Changing a minibinder against a bacterial Smr domain

The binder covers a surface made of the target's N-terminal stretch, neighbouring loops and parts of its strands, a mixture of nonpolar, polar and charged side chains. The target is an Smr domain-containing protein from bacteria, and the sequence may be just one domain of it. The binder has 93 residues and meets it with its second and third helices.

Target sequence: MKYKLPELDLHGIYHIEVPAKVNKFLEDNQDNLPVLIITGNSNRMITIVKETVKSKGLEMNVKSHYNLGSFVIS

Starting binder sequence: SVFEKFKGIAMASSLREARRGFAKALMALEAIAENEAKSEKDRERLKDLLQELYDAYTDIIKKYGKTMSIEELKKKIMEALEGILEEFEKILQ

Computed backbone of the complex, before any changes:
Amino acid sequence: MKYKLPELDLHGIYHIEVPAKVNKFLEDNQDNLPVLIITGNSNRMITIVKETVKSKGLEMNVKSHYNLGSFVIS
Amino acid sequence: SVFEKFKGIAMASSLREARRGFAKALMALEAIAENEAKSEKDRERLKDLLQELYDAYTDIIKKYGKTMSIEELKKKIMEALEGILEEFEKILQ
């Protein structure tokens, strides 16, 4: 069986829509933390997600130094 | 030992701290599974154990996270993870 956290993939999502999608994902998974959010390498996307995650009182950490576009939310 | 990665849960004084301790430990064990497994079979088994750790943790949070004190909750979490962590460590030996 493959190990996999619940994940939200934001590739192709307009930046204006991102806060709402992230909020819904985190609310739907509040008892399933930690979870994964995939932003890609866009600094603007990462900033938007980080601010949204912070507004929920959660922490955002890069999953690995080989994958700077994926973040573990706890 | 892999148990040392989970001391952040043992030392936690809040659900938030316990959750962050678990997340950090899980990421550390995932890195160990990827980099230190002696065979592909062992790597696959270690990844299955990571899924079991995640499921055991989230099950405890869903059942008790809103009603149990942090001290009782920490104890429940570590009891649920103990056997899985023992098997994880055995495979690494």

Every structure here is computed, and every effect comes from comparing modelled interfaces, with nothing measured. Each design is built on and compared with the reference, the best design so far. All changes are in the binder.

1. What's the verdict on Lys62→Phe? Unfavourable, with much weaker predicted binding. In the reference, this helix 3 lysine lies against the target's Asp31 and hydrogen-bonds to its Asn32. With phenylalanine, no reliable complex emerges. A ring that cannot donate a hydrogen bond probably suits this polar, acidic loop poorly, so lysine stays.

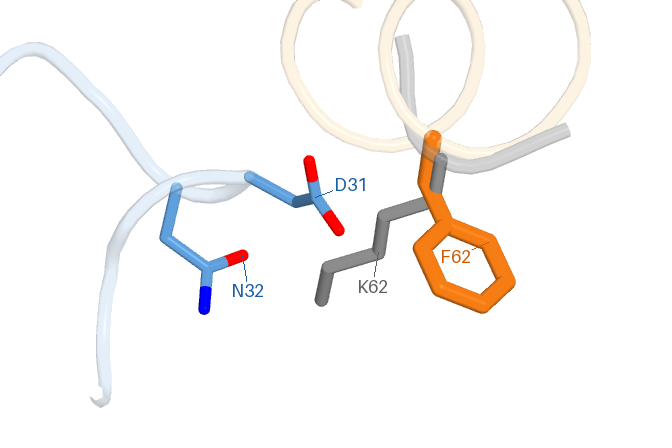
Lys62→Phe beside the target's Asp31 and Asn32, with the old side chain in gray, the new one in orange and target residues in blue. Dashes in these pictures mark polar contacts in a single prediction; some don't hold up in repeat predictions, and the text doesn't count them.

2. Is Gln51→Met beneficial, detrimental or neutral? Beneficial, by prediction. The glutamine, on helix 3, touches the target's Met1 and Tyr3 and hydrogen-bonds to the backbone of its Lys4. Methionine keeps only the Tyr3 contact, which suggests that a flexible, nonpolar chain against that ring is worth more than the hydrogen bond. This design becomes the reference.

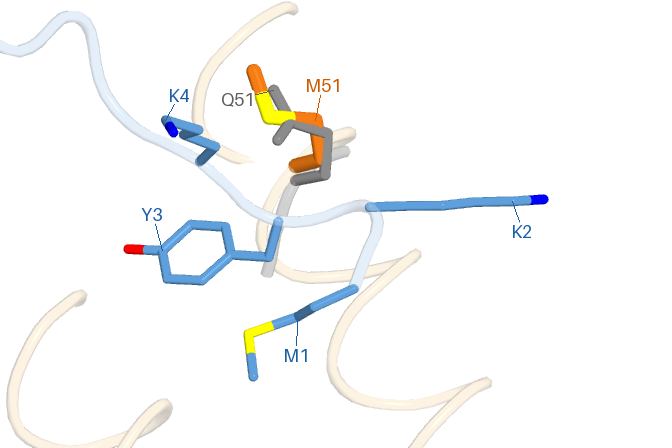
Gln51→Met with the target's Met1, Lys2, Tyr3 and Lys4.

3. How would you classify the effect of Leu26→Ile on affinity: enhancing, neutral or detrimental? Strongly detrimental in the model. Leu26, on helix 2, rests against the target's Tyr3, and the isoleucine design cannot be placed with confidence. The two residues are isomers, but isoleucine branches next to the backbone, which may fit this spot or the helix less well. Leucine stays.

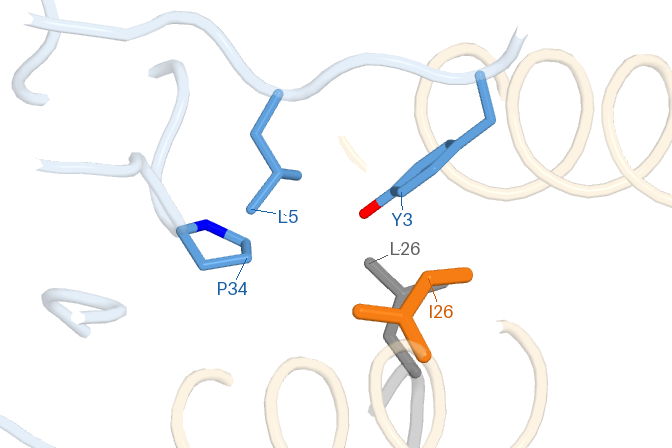
Leu26→Ile near the target's Tyr3, Leu5 and Pro34.

4. Arg19→Gln: good idea or bad idea for binding? Bad idea; predicted binding drops sharply. From helix 2, the arginine reaches the target's Leu33 and its C-terminal Ser74. Glutamine is shorter and uncharged, and leaves the binding arrangement uncertain. Length, charge or both may matter, and we keep arginine.

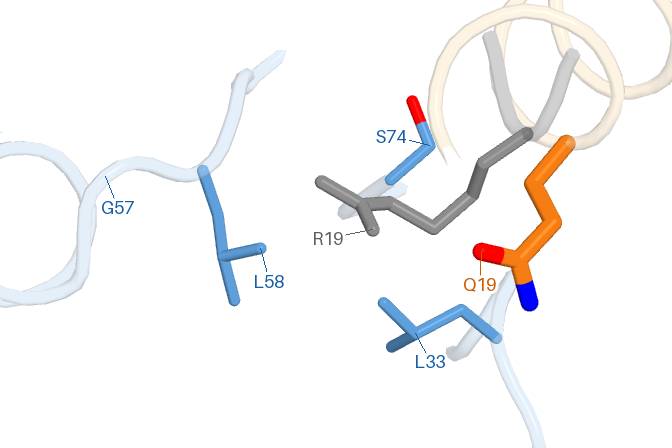
Arg19→Gln among the target's Leu33, Gly57, Leu58 and Ser74.

5. Do Ala23→Lys, Glu34→Ala and Tyr54→Asp together improve complementarity with the target? No, predicted binding worsens greatly. In the reference, the binder's Ala23 sits against the target's Pro34, while the binder's Glu34, also on helix 2, has no lasting contact. Tyr54, on helix 3, covers the target's Leu5, Pro6 and Pro34 and hydrogen-bonds to the backbone at Asn32 and Pro34. The new design has no dependable placement. Lysine might crowd the proline, or aspartate might sit badly on nonpolar surface, but we cannot divide the blame. None of these changes is kept.

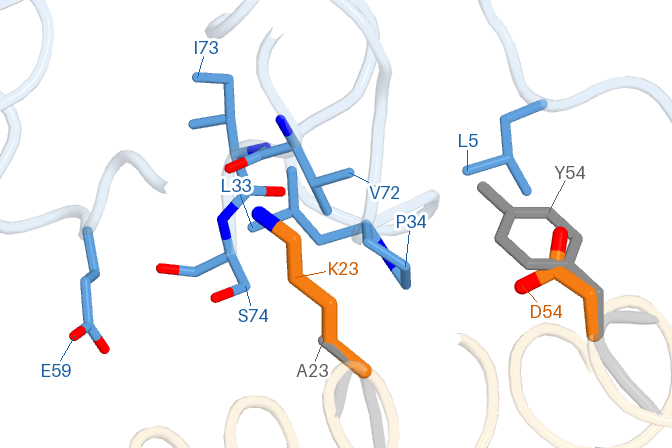
Tyr54→Asp and Ala23→Lys laid onto the earlier design's pose, with target residues including Leu5, Leu33, Pro34, Glu59 and Val72.

6. Judge the Met51→Val design: does binding drop? Yes, it is predicted to drop steeply. Methionine reaches the target's Tyr3, whereas with valine the model settles on no convincing complex. Being nonpolar is apparently not enough. Both methionine and the original glutamine are longer and unbranched near the backbone, so reach and shape probably count. Methionine remains.

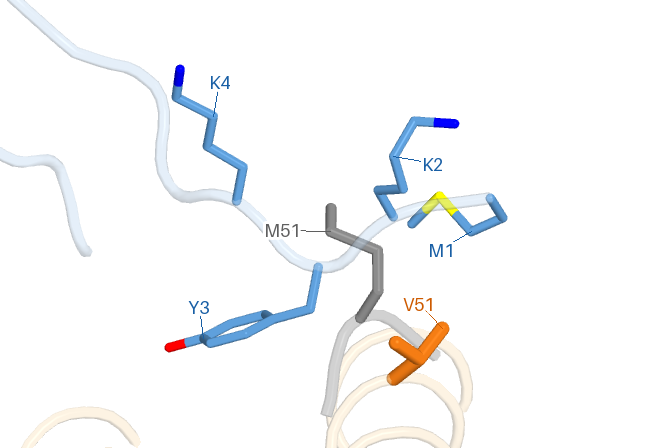
Met51→Val facing the target's Met1, Lys2, Tyr3 and Lys4.

7. What's the verdict on Phe22→Leu? Unfavourable, with weaker predicted binding. Either side chain, projecting from helix 2, touches the target's Pro34. With leucine, however, the binder's Leu26 loses the target's Tyr3, even as its Arg20 gains hydrogen bonds to the target backbone at Gly57 and Ser74. A broad aromatic face may cover proline better and hold the helix in a better position. The reference stands.

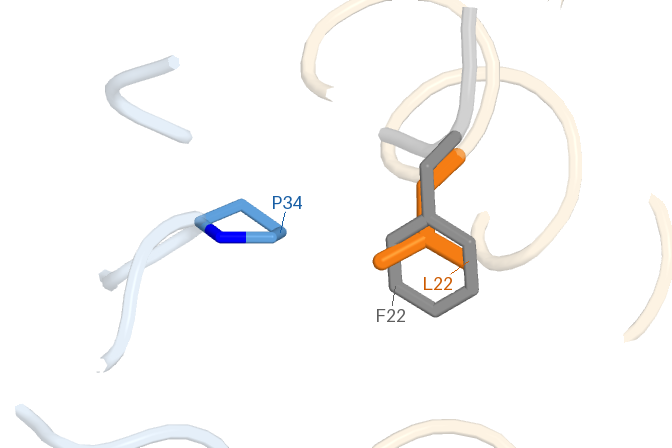
Phe22→Leu against the target's Pro34.

8. Choose one label for Lys66→Arg: is it beneficial, detrimental or neutral? Beneficial, the model says. The lysine, in the loop after helix 3, makes no consistent contact. Arginine forms a salt bridge with the target's Asp31, and the binder's Lys62 comes to rest on that aspartate too. The charge is the same, so the gain plausibly comes from arginine's longer reach and a flat tip suited to pairing with a carboxylate. This is our new reference.

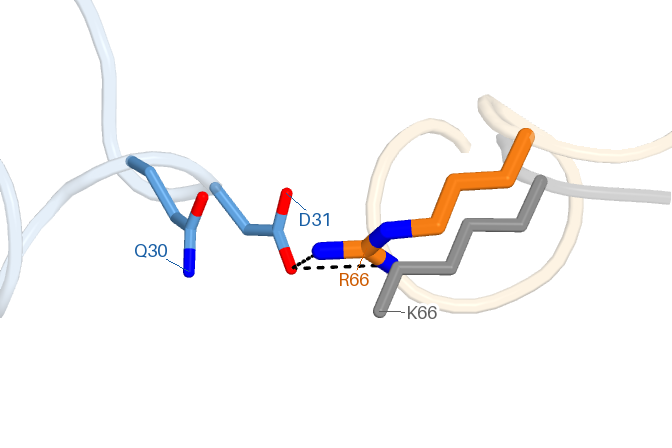
Lys66→Arg near the target's Gln30 and Asp31.

9. Is the effect of Phe22→Arg on affinity enhancing, neutral or detrimental? Detrimental, and heavily so in the prediction. The ring that lies on the target's Pro34 gives way to a charged chain, and no trustworthy complex is found. Together with the leucine result, this suggests that the site wants nonpolar surface, preferably aromatic. Phenylalanine stays.

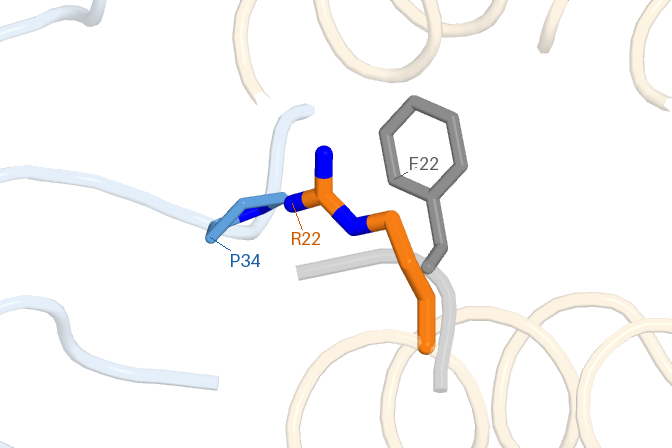
Phe22→Arg beside the target's Pro34.

10. Asp55→Asn: good idea or bad idea? Neither, really. Predicted binding holds about steady. This helix 3 aspartate only grazes the target's Met1, and asparagine makes no regular contact. The charge seems to matter little at the edge of the interface, and the reference is unchanged.

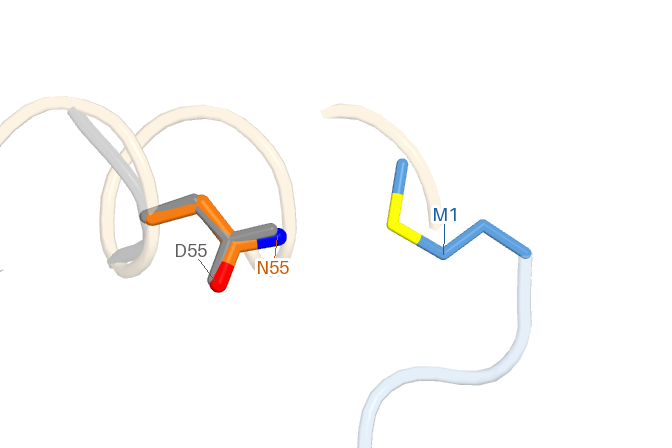
Asp55→Asn near the target's Met1.

11. Does Arg20→Lys improve complementarity? No, computed binding is essentially unchanged. Like arginine, lysine extends from helix 2 to lie along the target's Glu59 and form a salt bridge with it. The binder's Arg16 also picks up a hydrogen bond to the backbone of the target's Gly57. Either positive side chain appears to serve here, and arginine is retained.

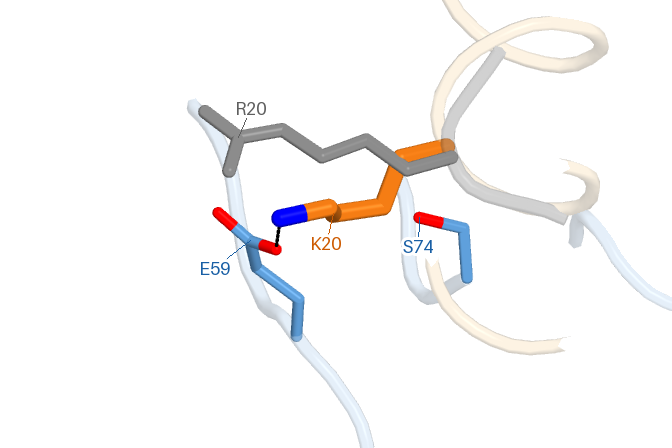
Arg20→Lys with the target's Glu59 and Ser74.

12. Judge the design with Glu30→Gln, Met51→Gln and Asp55→Leu: does binding drop? Yes, a long way in the model. On helix 2, Gln30 still touches the target's Tyr3 but lacks glutamate's salt bridge to the target's Lys63. Gln51 contacts the target's Met1 and Tyr3, as methionine does in the reference, and restores the hydrogen bond to its Lys4 backbone. Leu55 finds no stable partner, and the binder's Tyr54 loses its hydrogen bond to the target's Pro34 backbone. Returning to glutamine at 51 undoes an earlier gain, and the broken salt bridge may add to the cost, but their shares are unknown. We keep none of these changes.

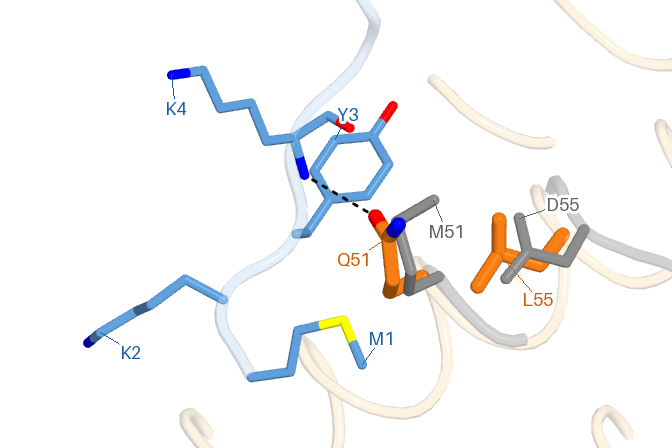
Met51→Gln and Asp55→Leu with the target's Met1, Lys2, Tyr3 and Lys4.

13. What's the verdict on Leu26→Ile now that the reference carries Arg66? Unfavourable, with far weaker predicted binding. This time isoleucine is seen touching the target's Tyr3, just as leucine does, and the binder's Arg16 gains a hydrogen bond to the target's Gly57 backbone. These contacts do not explain the loss. The repeated result points to a preference for leucine's shape, and leucine stays.

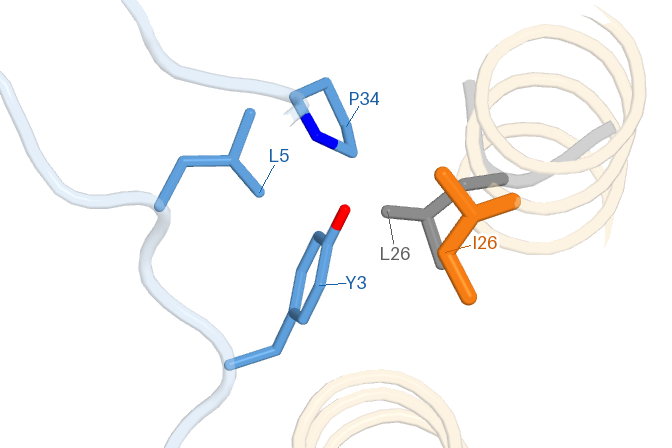
Leu26→Ile with the target's Tyr3, Leu5 and Pro34.

14. Which label fits Lys47→Met, Tyr54→Lys and Gly65→Ser together: beneficial, detrimental or neutral? Beneficial, as modelled. On helix 3, Met47 settles against the target's Tyr3, which lysine only brushed. Lys54 keeps tyrosine's contacts with the target's Leu5 and Pro34 and its hydrogen bond to the Asn32 backbone, and adds one to the Asn32 side chain. It gives up Pro6, Leu33 and the hydrogen bond to Pro34. Binder position 65, in the loop, stays clear of the target.

Elsewhere, the binder's Thr58 gains a hydrogen bond to the target's Asn32, its Ile61 meets the target's Asp31, and its Arg16 takes over from Arg20 in lying against the target's Glu59. More nonpolar cover for Tyr3 and more hydrogen bonding to Asn32 are plausible reasons, though no single change can take the credit. All three enter the reference.

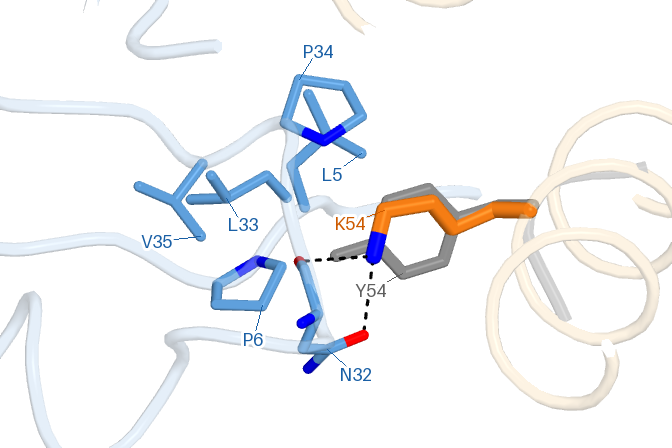
Tyr54→Lys among the target's Leu5, Pro6, Asn32, Leu33, Pro34 and Val35.

15. How would you classify Arg20→Lys, Leu53→Ile and Thr58→Val together: enhancing, neutral or detrimental? Detrimental to predicted affinity. Lys20 touches the target's Glu59 without arginine's salt bridge, and binder position 53, on helix 3, is out of contact either way. Further along that helix, Val58 still meets the target's Asn32 but has no hydroxyl to hydrogen-bond with it. The binder's Lys54 also loses its bond to the Asn32 side chain, while gaining packing there and a bond to the target's Pro34 backbone, and the binder's Ile61 leaves the target's Asp31. Since Arg20→Lys alone was neutral in an earlier reference, the weakened bonding around Asn32 is a reasonable but unproven suspect. The reference stands.

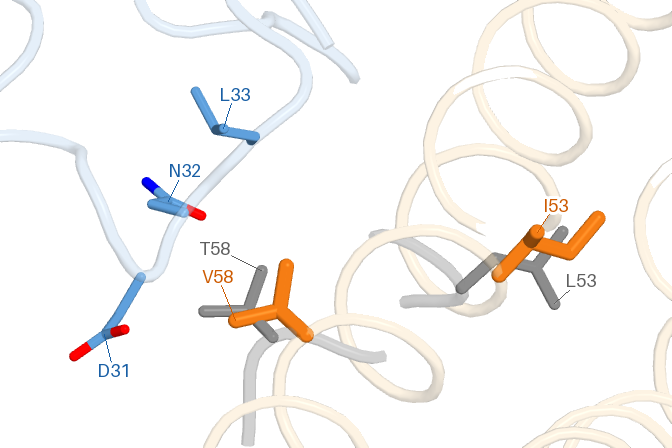
Thr58→Val and Leu53→Ile with the target's Asp31, Asn32 and Leu33.

16. Is Lys5→Tyr a good idea or a bad idea for binding? Neither; predicted binding stays about level. This position is on helix 1, away from the target, and neither side chain engages it, which probably explains the indifference. Lysine is kept.

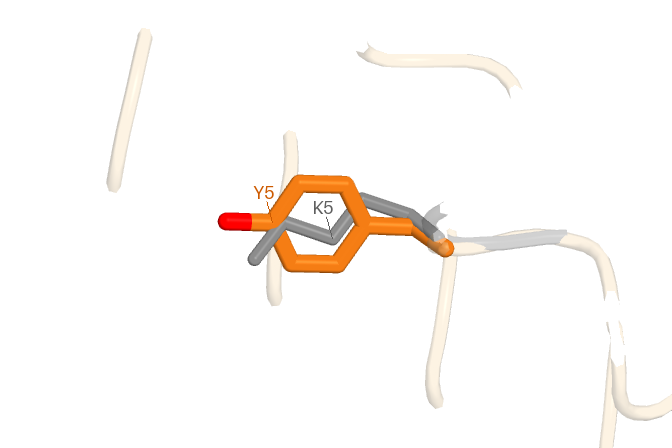
Lys5→Tyr, with no target residue close enough to be drawn.

The best design overall is design 14, which carries Lys47→Met, Gln51→Met, Tyr54→Lys, Gly65→Ser and Lys66→Arg. Its interface is modelled with confidence, and it is predicted to bind far better than the starting binder.

Final binder sequence: SVFEKFKGIAMASSLREARRGFAKALMALEAIAENEAKSEKDRERLMDLLMELKDAYTDIIKKYSRTMSIEELKKKIMEALEGILEEFEKILQ

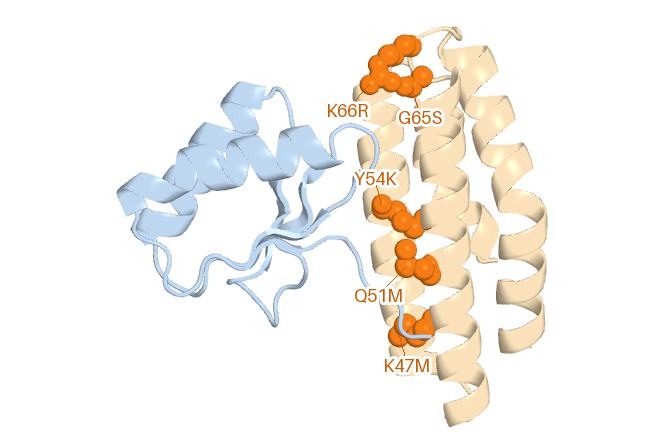
The whole final complex, with the target in pale blue, the binder in pale orange and the side chains that differ from the start as orange spheres.

So what does this target want from a binder? The predictions favor mostly nonpolar cover for its Tyr3, supplied by the binder's Leu26, Met47, Leu50 and Met51, with leucine preferred at 26 and a long, flexible chain at 51. Over the target's Pro34, they favor an aromatic ring at binder position 22, with the small Ala23 alongside.

Around these contacts, the favored design matches the target's polar groups. The binder's Lys54 and Thr58 hydrogen-bond to the target's Asn32, and its Lys62 and Arg66 bring positive charge to the target's Asp31. The binder's Arg16 and Arg20 pair with the target's Glu59, its Glu30 pairs with the target's Lys63, and its Arg19 reaches the target's Ser74.

In the binder, the predictions argue against isoleucine at 26, valine at 51, leucine or arginine at 22, glutamine at 19 and phenylalanine at 62. Removing the charge at 30 or the hydroxyl at 58 also looks risky, though each was tried only alongside other changes.